Researcher: How does a small helical binder cover a site where exposed leucine and valine side chains lie among charged and polar ones? The target is a ferritin-like domain-containing protein from Clostridioides mangenotii.

Target sequence: MYEEVYRNPIEQQNTINMIGESIISKEKHLQFFQWLIDHVMISELSPIPSLSLSQAKQVITLLEYIRDEELKHLVLLQNIYYRVTGSYSPLYEGVFYPPDNLVAGLENALMENLESVKKYRLIMNGLSSSSDRDTISSIISDELNHINLYNSLLTKFSNIDQITK

Starting minibinder: MSISEIEDTLEGTRLFREITTMEQRRELFRIVRELVARPPDETLSKEDARRIAREALRKVKES

In silico complex, binder last:
């Protein structure tokens, strides 16, 4: 029964910290997806893909879709953070380091999405607002759909790699 | 996806393509913070998030 919630200050701060970490993660992912989009068209990346124009458009469209979803998630998370704390979350000041290649970058993004789902479930448990919990639940659904898109992209790069080698 | 969602995605994609530097991306993130702090203080819908994301992208372009 959740009739009265005495929020332990440590538990509340842990939830706030996890939301802030998720915001930083979204900011990092936005930079990563833009790097991917920029480098799909560059033949110098490893593996050396021989993408048709149609294949390149499909890959870029999927990557741009995921990136744009990440920006929407950032907006939603910042809104929750601000309403819970009354403050802006800190800006991430770290340096973006590009991955070794497209496949490595996508595999890392897949792993980070799996980790983020676990974190979002913990965040839900710490939120008192049912509408905020519903918002996080919708983000989880989107992350799970993105995992399917990452796997589709990885399959496309595996097939292209086979053809070009 | 509805036609409206496709059109919003395309517009956001076009605006995002003009954000080419790390400083512009940091400005984007700062503007998002400002826009979500405006009244009313309530949970945003997905449509609100889409609209705010697009407005943030436009503001970076204008700066």
């Amino acid at each position: 029964m959740y009739e009265e919630v005495y929020r332990n200050p440590i538990e509340q701060q842990n939830t706030i910290n996890m939301i802030g970490e998720s915001i930083i993660s979204k900011e990092k992912h936005l930079q990563f997806f833009q790097w991917l989009i920029d480098h799909v068209m560059i033949s110098e990346l490893s593996p050396i893909p021989s993408l048709s124009l149609s294949q390149a458009k499909q890959v870029i469209t999927l990557l741009e879709y995921i990136r744009d979803e990440e920006l929407k998630h950032l907006v939603l998370l910042q809104n929750i953070y601000y309403r819970v704390t009354g403050s802006y979350s800190p800006l991430y000041e770290g340096v973006f380091y590009p991955p070794d290649n497209l496949v490595a970058g996508l595999e890392n993004a897949l792993m980070e999405n799996l980790e983020s789902v676990k974190k979002y479930r913990l965040i839900m448990n710490g939120l008192s607002s049912s509408s905020d919990r519903d918002t996080i639940s919708s983000i989880i659904s989107d992350e799970l759909n993105h995992i399917n898109l990452y796997n589709s992209l990885l399959t496309k790069f595996s097939n292209i790699d086979q053809i070009t080698k | 996806m509805s036609i409206s969602e496709i059109e919003d995605t395309l517009e956001g994609t076009r605006l995002f393509r003009e954000i080419t530097t790390m400083e512009q991306r940091r400005e984007l993130f700062r503007i998002v913070r400002e826009l979500v702090a405006r009244p009313p203080d309530e949970t945003l819908s997905k449509e609100d998030a889409r609209r705010i994301a697009r407005e943030a992208l436009r503001k970076v372009k204008e700066s």

Modeller: It has to bury the nonpolar patch while leaving nearby charges access to water or a partner. All structures and outcomes here come from a structural model, so they are plausible predictions rather than measurements.

Researcher: Binder T13, in helix 1, rests against target E64. What does T13W do?

Modeller: It brings a large predicted loss, and the binder can no longer be placed reliably. Tryptophan is probably too bulky for this spot. The starting design remains the running best.

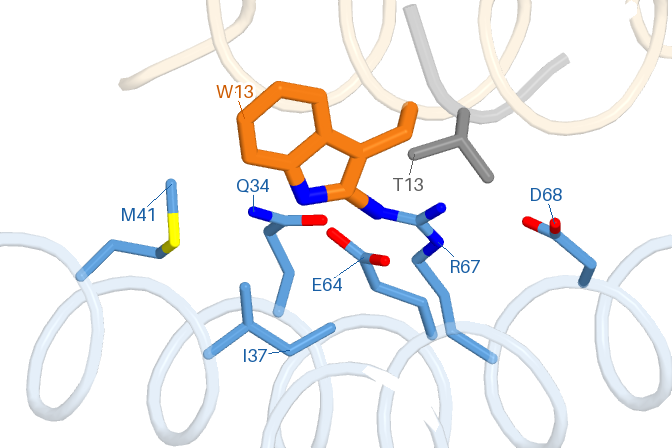
T13W near target E64, R67 and D68, with the old side chain gray, the new one orange and target residues blue. Here and below, any dashes link polar atoms that lie close in one sampled model; the text counts only contacts that most of the models share.

Researcher: In the loop before helix 3, binder L44 touches target N79. How does L44F fare?

Modeller: It is much less likely to bind, by the model. The ring meets target L71, K72 and V75 instead, while binder R33 and V36 lose some contacts. It seems to find room at helix 2's expense.

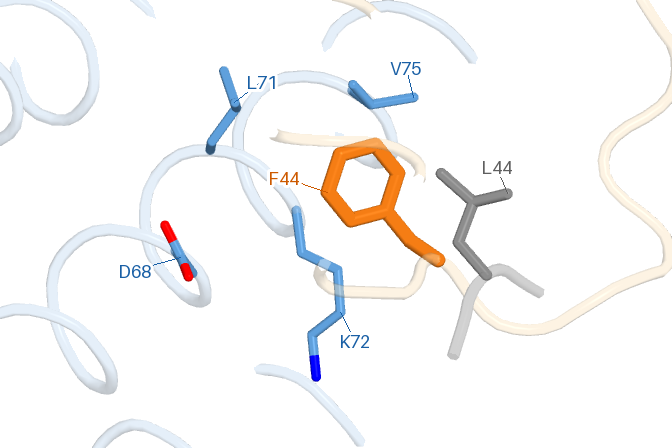
L44F with target L71, K72 and V75, the old binder overlaid on the new pose.

Researcher: What about R26N with E42Y? Binder R26, in helix 2, grazes target L91, E93 and G94, and loop residue E42 has backbone hydrogen bonds with target N79 and R83.

Modeller: The pair is predicted to be very harmful. N26 has no stable contact, Y42 only brushes target N79, and binder T43 loses its hydrogen bond to target R83. A disturbed loop could explain this, but neither mutation is isolated.

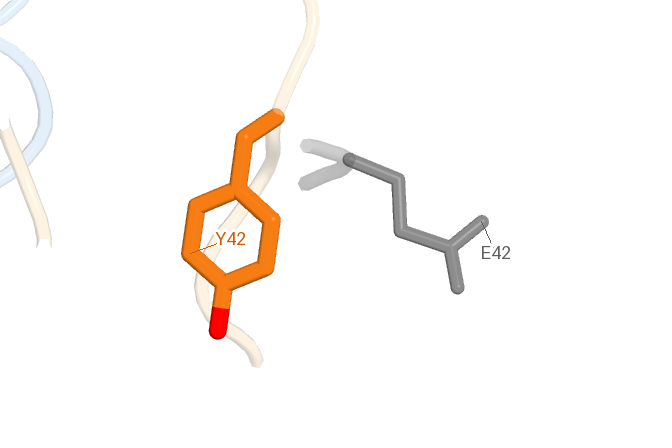
E42Y, with the old binder overlaid on the new pose.

Researcher: Binder V36, in helix 2, contacts target V75, Q78 and N79. Suppose V36A accompanies L44F, replacing the leucine beside target N79?

Modeller: That is a predicted loss. The pose shifts, with A36 keeping those partners and adding a backbone hydrogen bond to target N79, while F44 meets target L71 and K72. The loss is milder than with L44F alone, so alanine may help accommodate the ring.

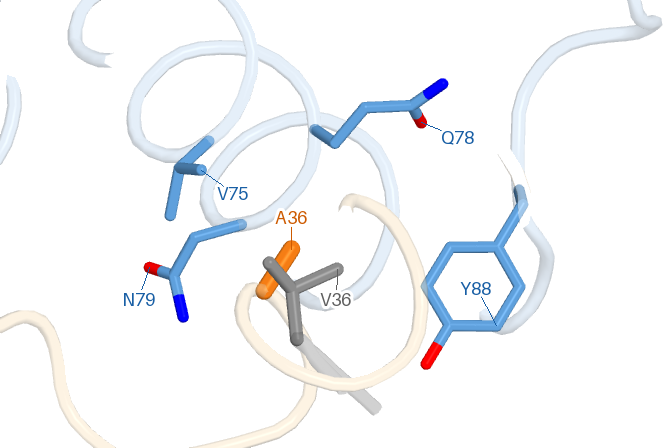
V36A with target V75, Q78, N79 and Y88.

Researcher: Binder F16, in helix 1, lies against target R67 and L71. What happens with F16R?

Modeller: Binding becomes much less likely, by the model, and no dependable pose emerges. Arginine probably covers the leucine poorly and repels target R67.

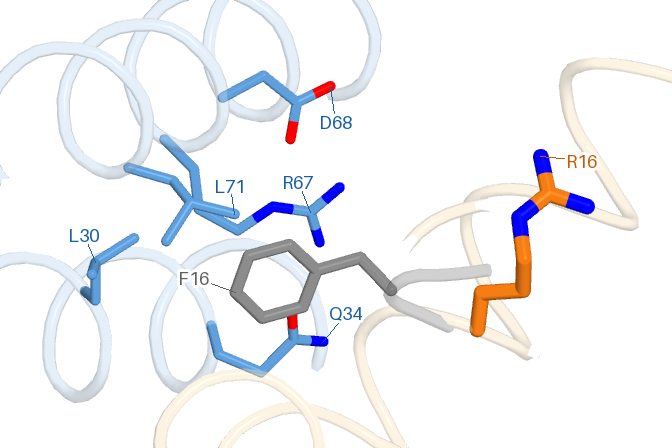
F16R overlaid on the earlier pose, near target L30, R67 and L71.

Researcher: And F16E, putting the opposite charge beside target R67 and L71?

Modeller: It also gives a large predicted loss. The binder shifts and the glutamate finds no lasting partner. Any attraction to target R67 apparently cannot replace the ring's packing.

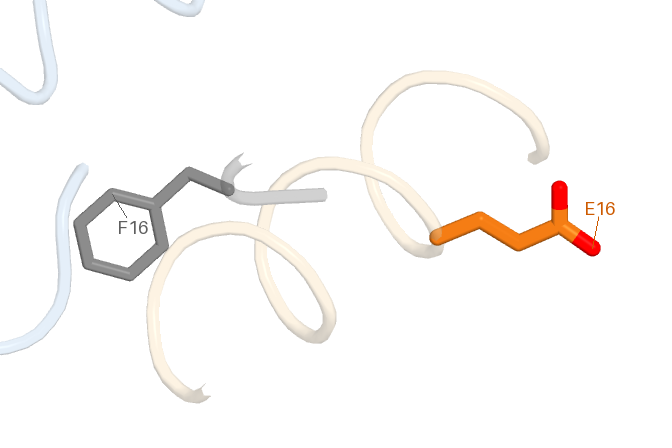
F16E, with the old binder overlaid on the new pose.

Researcher: Binder V32, in helix 2, meets target V75 and Q78, while A53, in helix 3, meets target L71. What do V32G and A53F do together?

Modeller: They are predicted to be very harmful, leaving the pose uncertain. Glycine may loosen the helix and phenylalanine may crowd the interface, and either could be responsible.

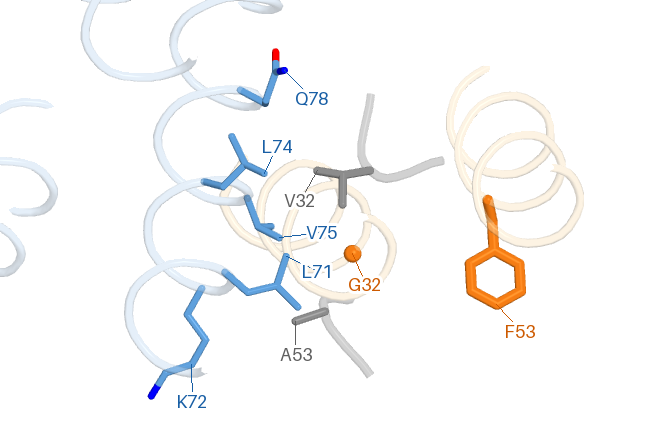
V32G and A53F overlaid on the earlier pose, near target L71, V75 and Q78.

Researcher: What if F16S replaces the ring against target R67 and L71 with something small and neutral?

Modeller: The predicted loss is again large. Serine holds no steady contact, which suggests that missing nonpolar bulk matters here even without an added charge.

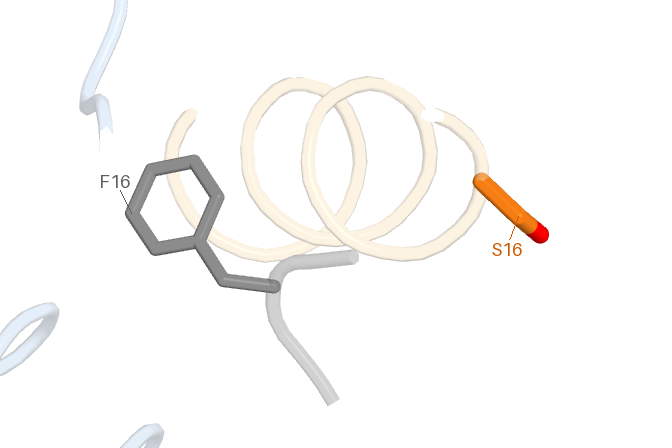
F16S, with the old binder overlaid on the new pose.

Researcher: In helix 2, binder L28 touches target L71, and E34 just reaches target Y88. How about L28W with E34K?

Modeller: This variant is far less likely to bind, by the model, and has no reliable placement. Tryptophan may overfill the space beside target L71, though the charge reversal could contribute.

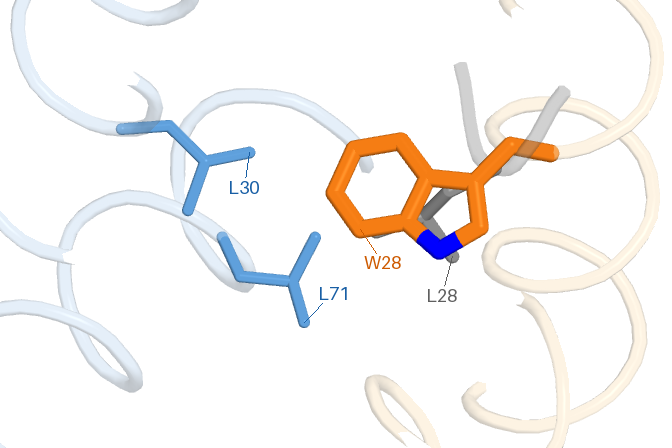
L28W with target L30 and L71.

Researcher: What does V36E do where the valine meets target V75, Q78 and N79?

Modeller: A large predicted loss follows, with no convincing pose. The likely cost is burying a carboxylate without a positive partner.

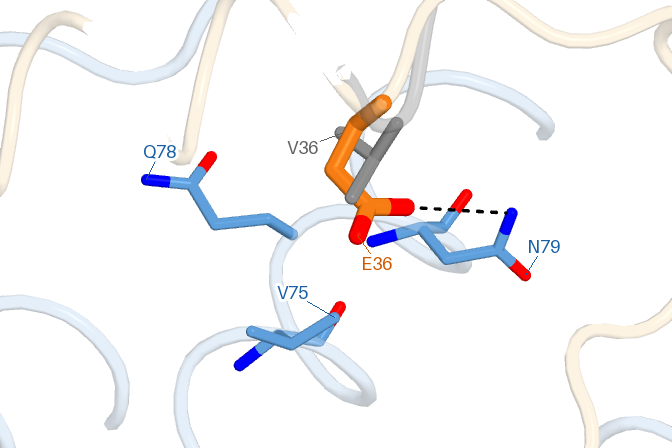
V36E with target V75, Q78 and N79.

Researcher: Binder R26 skims target L91, E93 and G94. What about R26Y?

Modeller: It is predicted to be harmless, with no clear gain, so it is not kept. Tyrosine only brushes target Q31, Y92 and G94, consistent with a peripheral position.

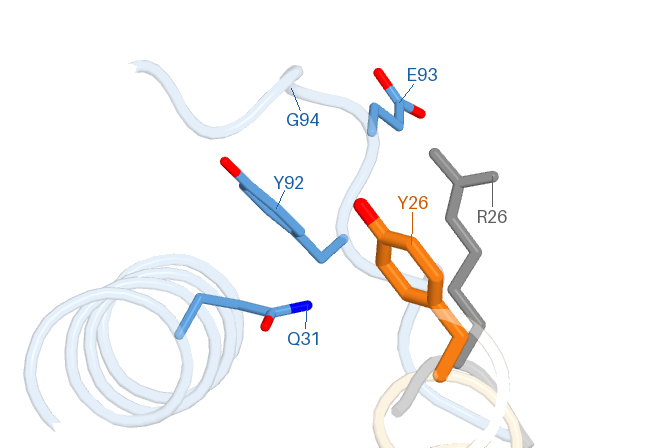
R26Y with target Q31, Y92, E93 and G94.

Researcher: Binder A49, in helix 3, sits against target K72, V75 and L76. How does A49M fare?

Modeller: It is predicted to be very harmful. The model cannot settle on a pose, perhaps because the helices approach too closely to admit methionine.

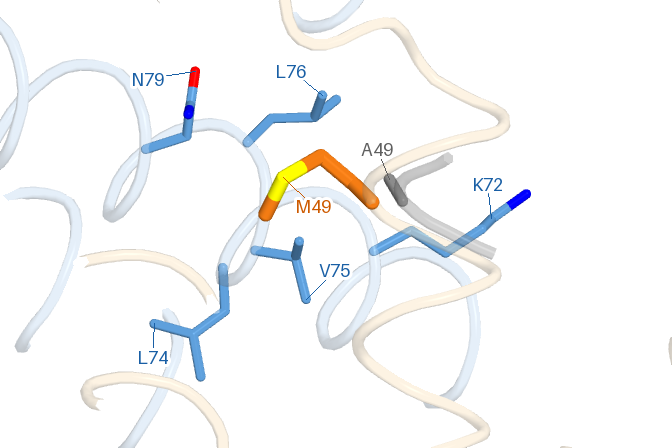
A49M overlaid on the earlier pose, near target K72, V75 and L76.

Researcher: And F16Y, adding a hydroxyl to the ring beside target R67 and L71?

Modeller: Predicted binding is about unchanged, and the starting design stays the running best. Tyrosine lies against target L30 and R67. Set beside arginine, glutamate and serine, it suggests that an aromatic ring is what suits this position.

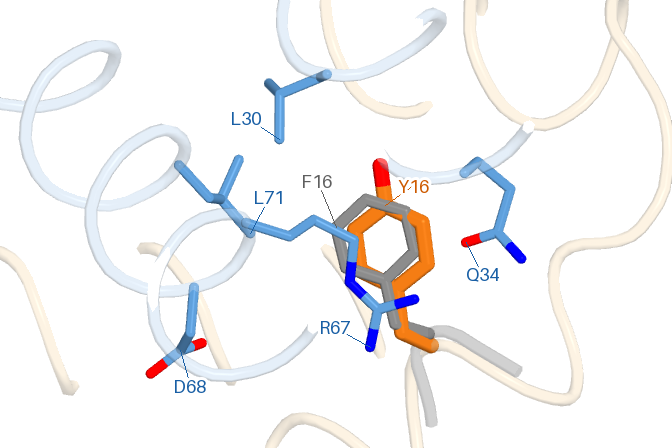
F16Y with target L30, Q34, R67 and L71.

Researcher: Binder loop residue T43 hydrogen-bonds to target R83 and D132 and touches S131. Binder K46, in helix 3, forms a salt bridge with target D142. What comes of T43P with K46V?

Modeller: A predicted gain, and this variant becomes the running best. P43 rests on target R83 and S131, and V46 on target K72, although the old residues' polar bonds are gone. Proline may stiffen the loop, and valine may cover the lysine's hydrocarbon stem. Exposed polar bonds compete with water, so losing them may cost little. Neither mutation can take the credit alone.

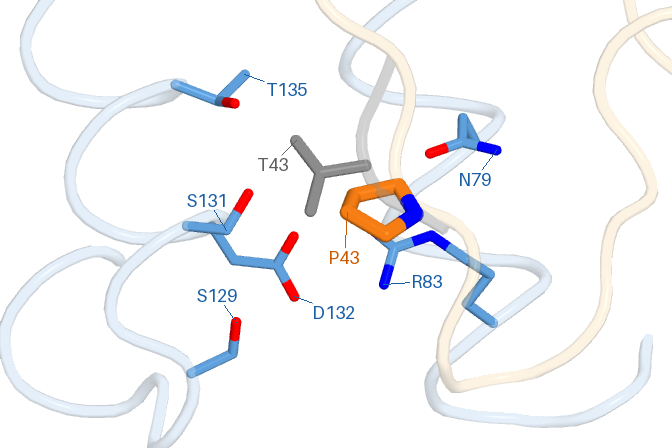
T43P with target R83, S131 and D132.

Researcher: On that background, what does R25M do? Binder R25, in helix 2, makes only glancing contact with target Q31 and Q34.

Modeller: It is predicted to be helpful and joins T43P and K46V in the running best. Methionine nestles against target L30, Q31 and Q34. Binder F16 gains packing and a backbone hydrogen bond with target Q34, and binder R17 now lies against target E64. A flexible, uncharged side chain probably covers this leucine and its neighbours better, letting helix 1 settle too.

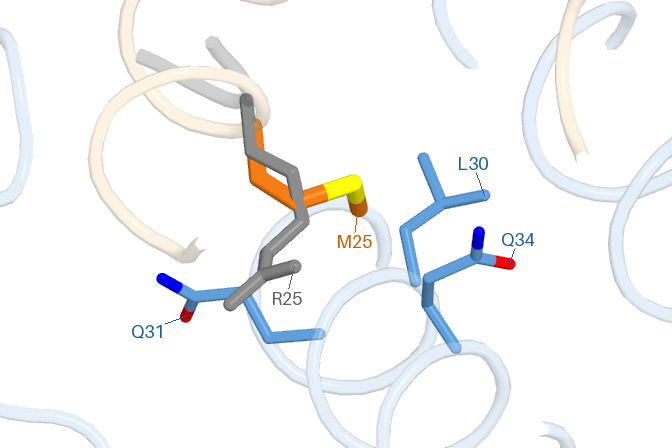
R25M with target L30, Q31 and Q34.

Researcher: Binder A49 now touches target V75 and L76. What about A49I?

Modeller: The variant is less likely to bind, by the model, so alanine stays. Isoleucine contacts target K72 and L76 but not V75, and helix 1 loses contacts with target E64 and Q34. As with methionine, extra bulk may push the binder out of position.

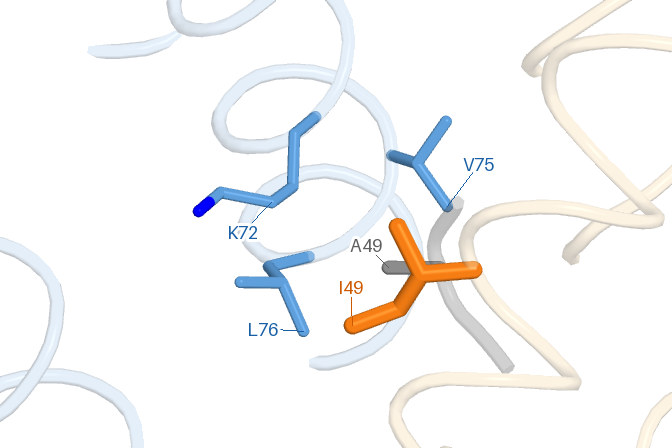
A49I with target K72, V75 and L76.

Researcher: In the running best, binder T13 touches target E64 and hydrogen-bonds to target D68. What does T13D do?

Modeller: It produces a large predicted loss. Aspartate keeps no stable contact, binder R17 loses its salt bridge to target E64, and binder F16 leaves target Q34. Repulsion from the two target carboxylates is the likely cause.

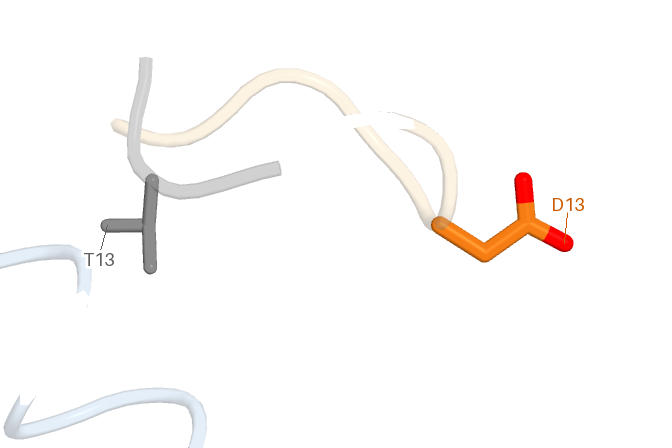
T13D, with the old binder overlaid on the new pose.

Researcher: Which design comes out best overall?

Modeller: The one carrying R25M, T43P and K46V. It is more likely to bind than the start, by the model, and its interface is predicted with confidence.

Its sequence: MSISEIEDTLEGTRLFREITTMEQMRELFRIVRELVARPPDEPLSVEDARRIAREALRKVKES

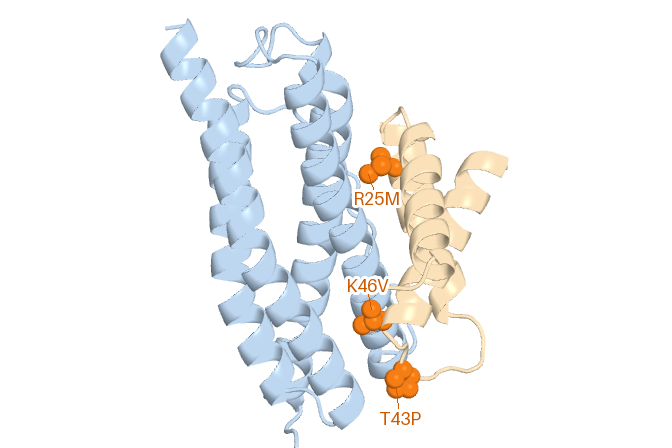
The final complex, with the target pale blue, the binder pale orange and the mutated side chains as orange spheres.

Researcher: What does this target want from a binder?

Modeller: The predictions favor closely fitted nonpolar cover over target L30, L71 and V75. That means an aromatic ring at binder position 16, methionine over arginine at 25 and a small alanine at 49. Binder L28, V32 and A53 share this surface, though they change only in paired mutations. Binder F29 meets target L30 and L74, and R33 forms a salt bridge with target E27, but neither is varied, so their importance rests on contacts alone.

Around that core, the predictions favor a small, neutral threonine at binder position 13, valine at 36, leucine at 44, and proline at 43 together with valine at 46. Position 26 accepts arginine or tyrosine. They disfavor extra bulk at 13, 44 or 49, negative charge at 13 or 36, and removal of the ring at 16.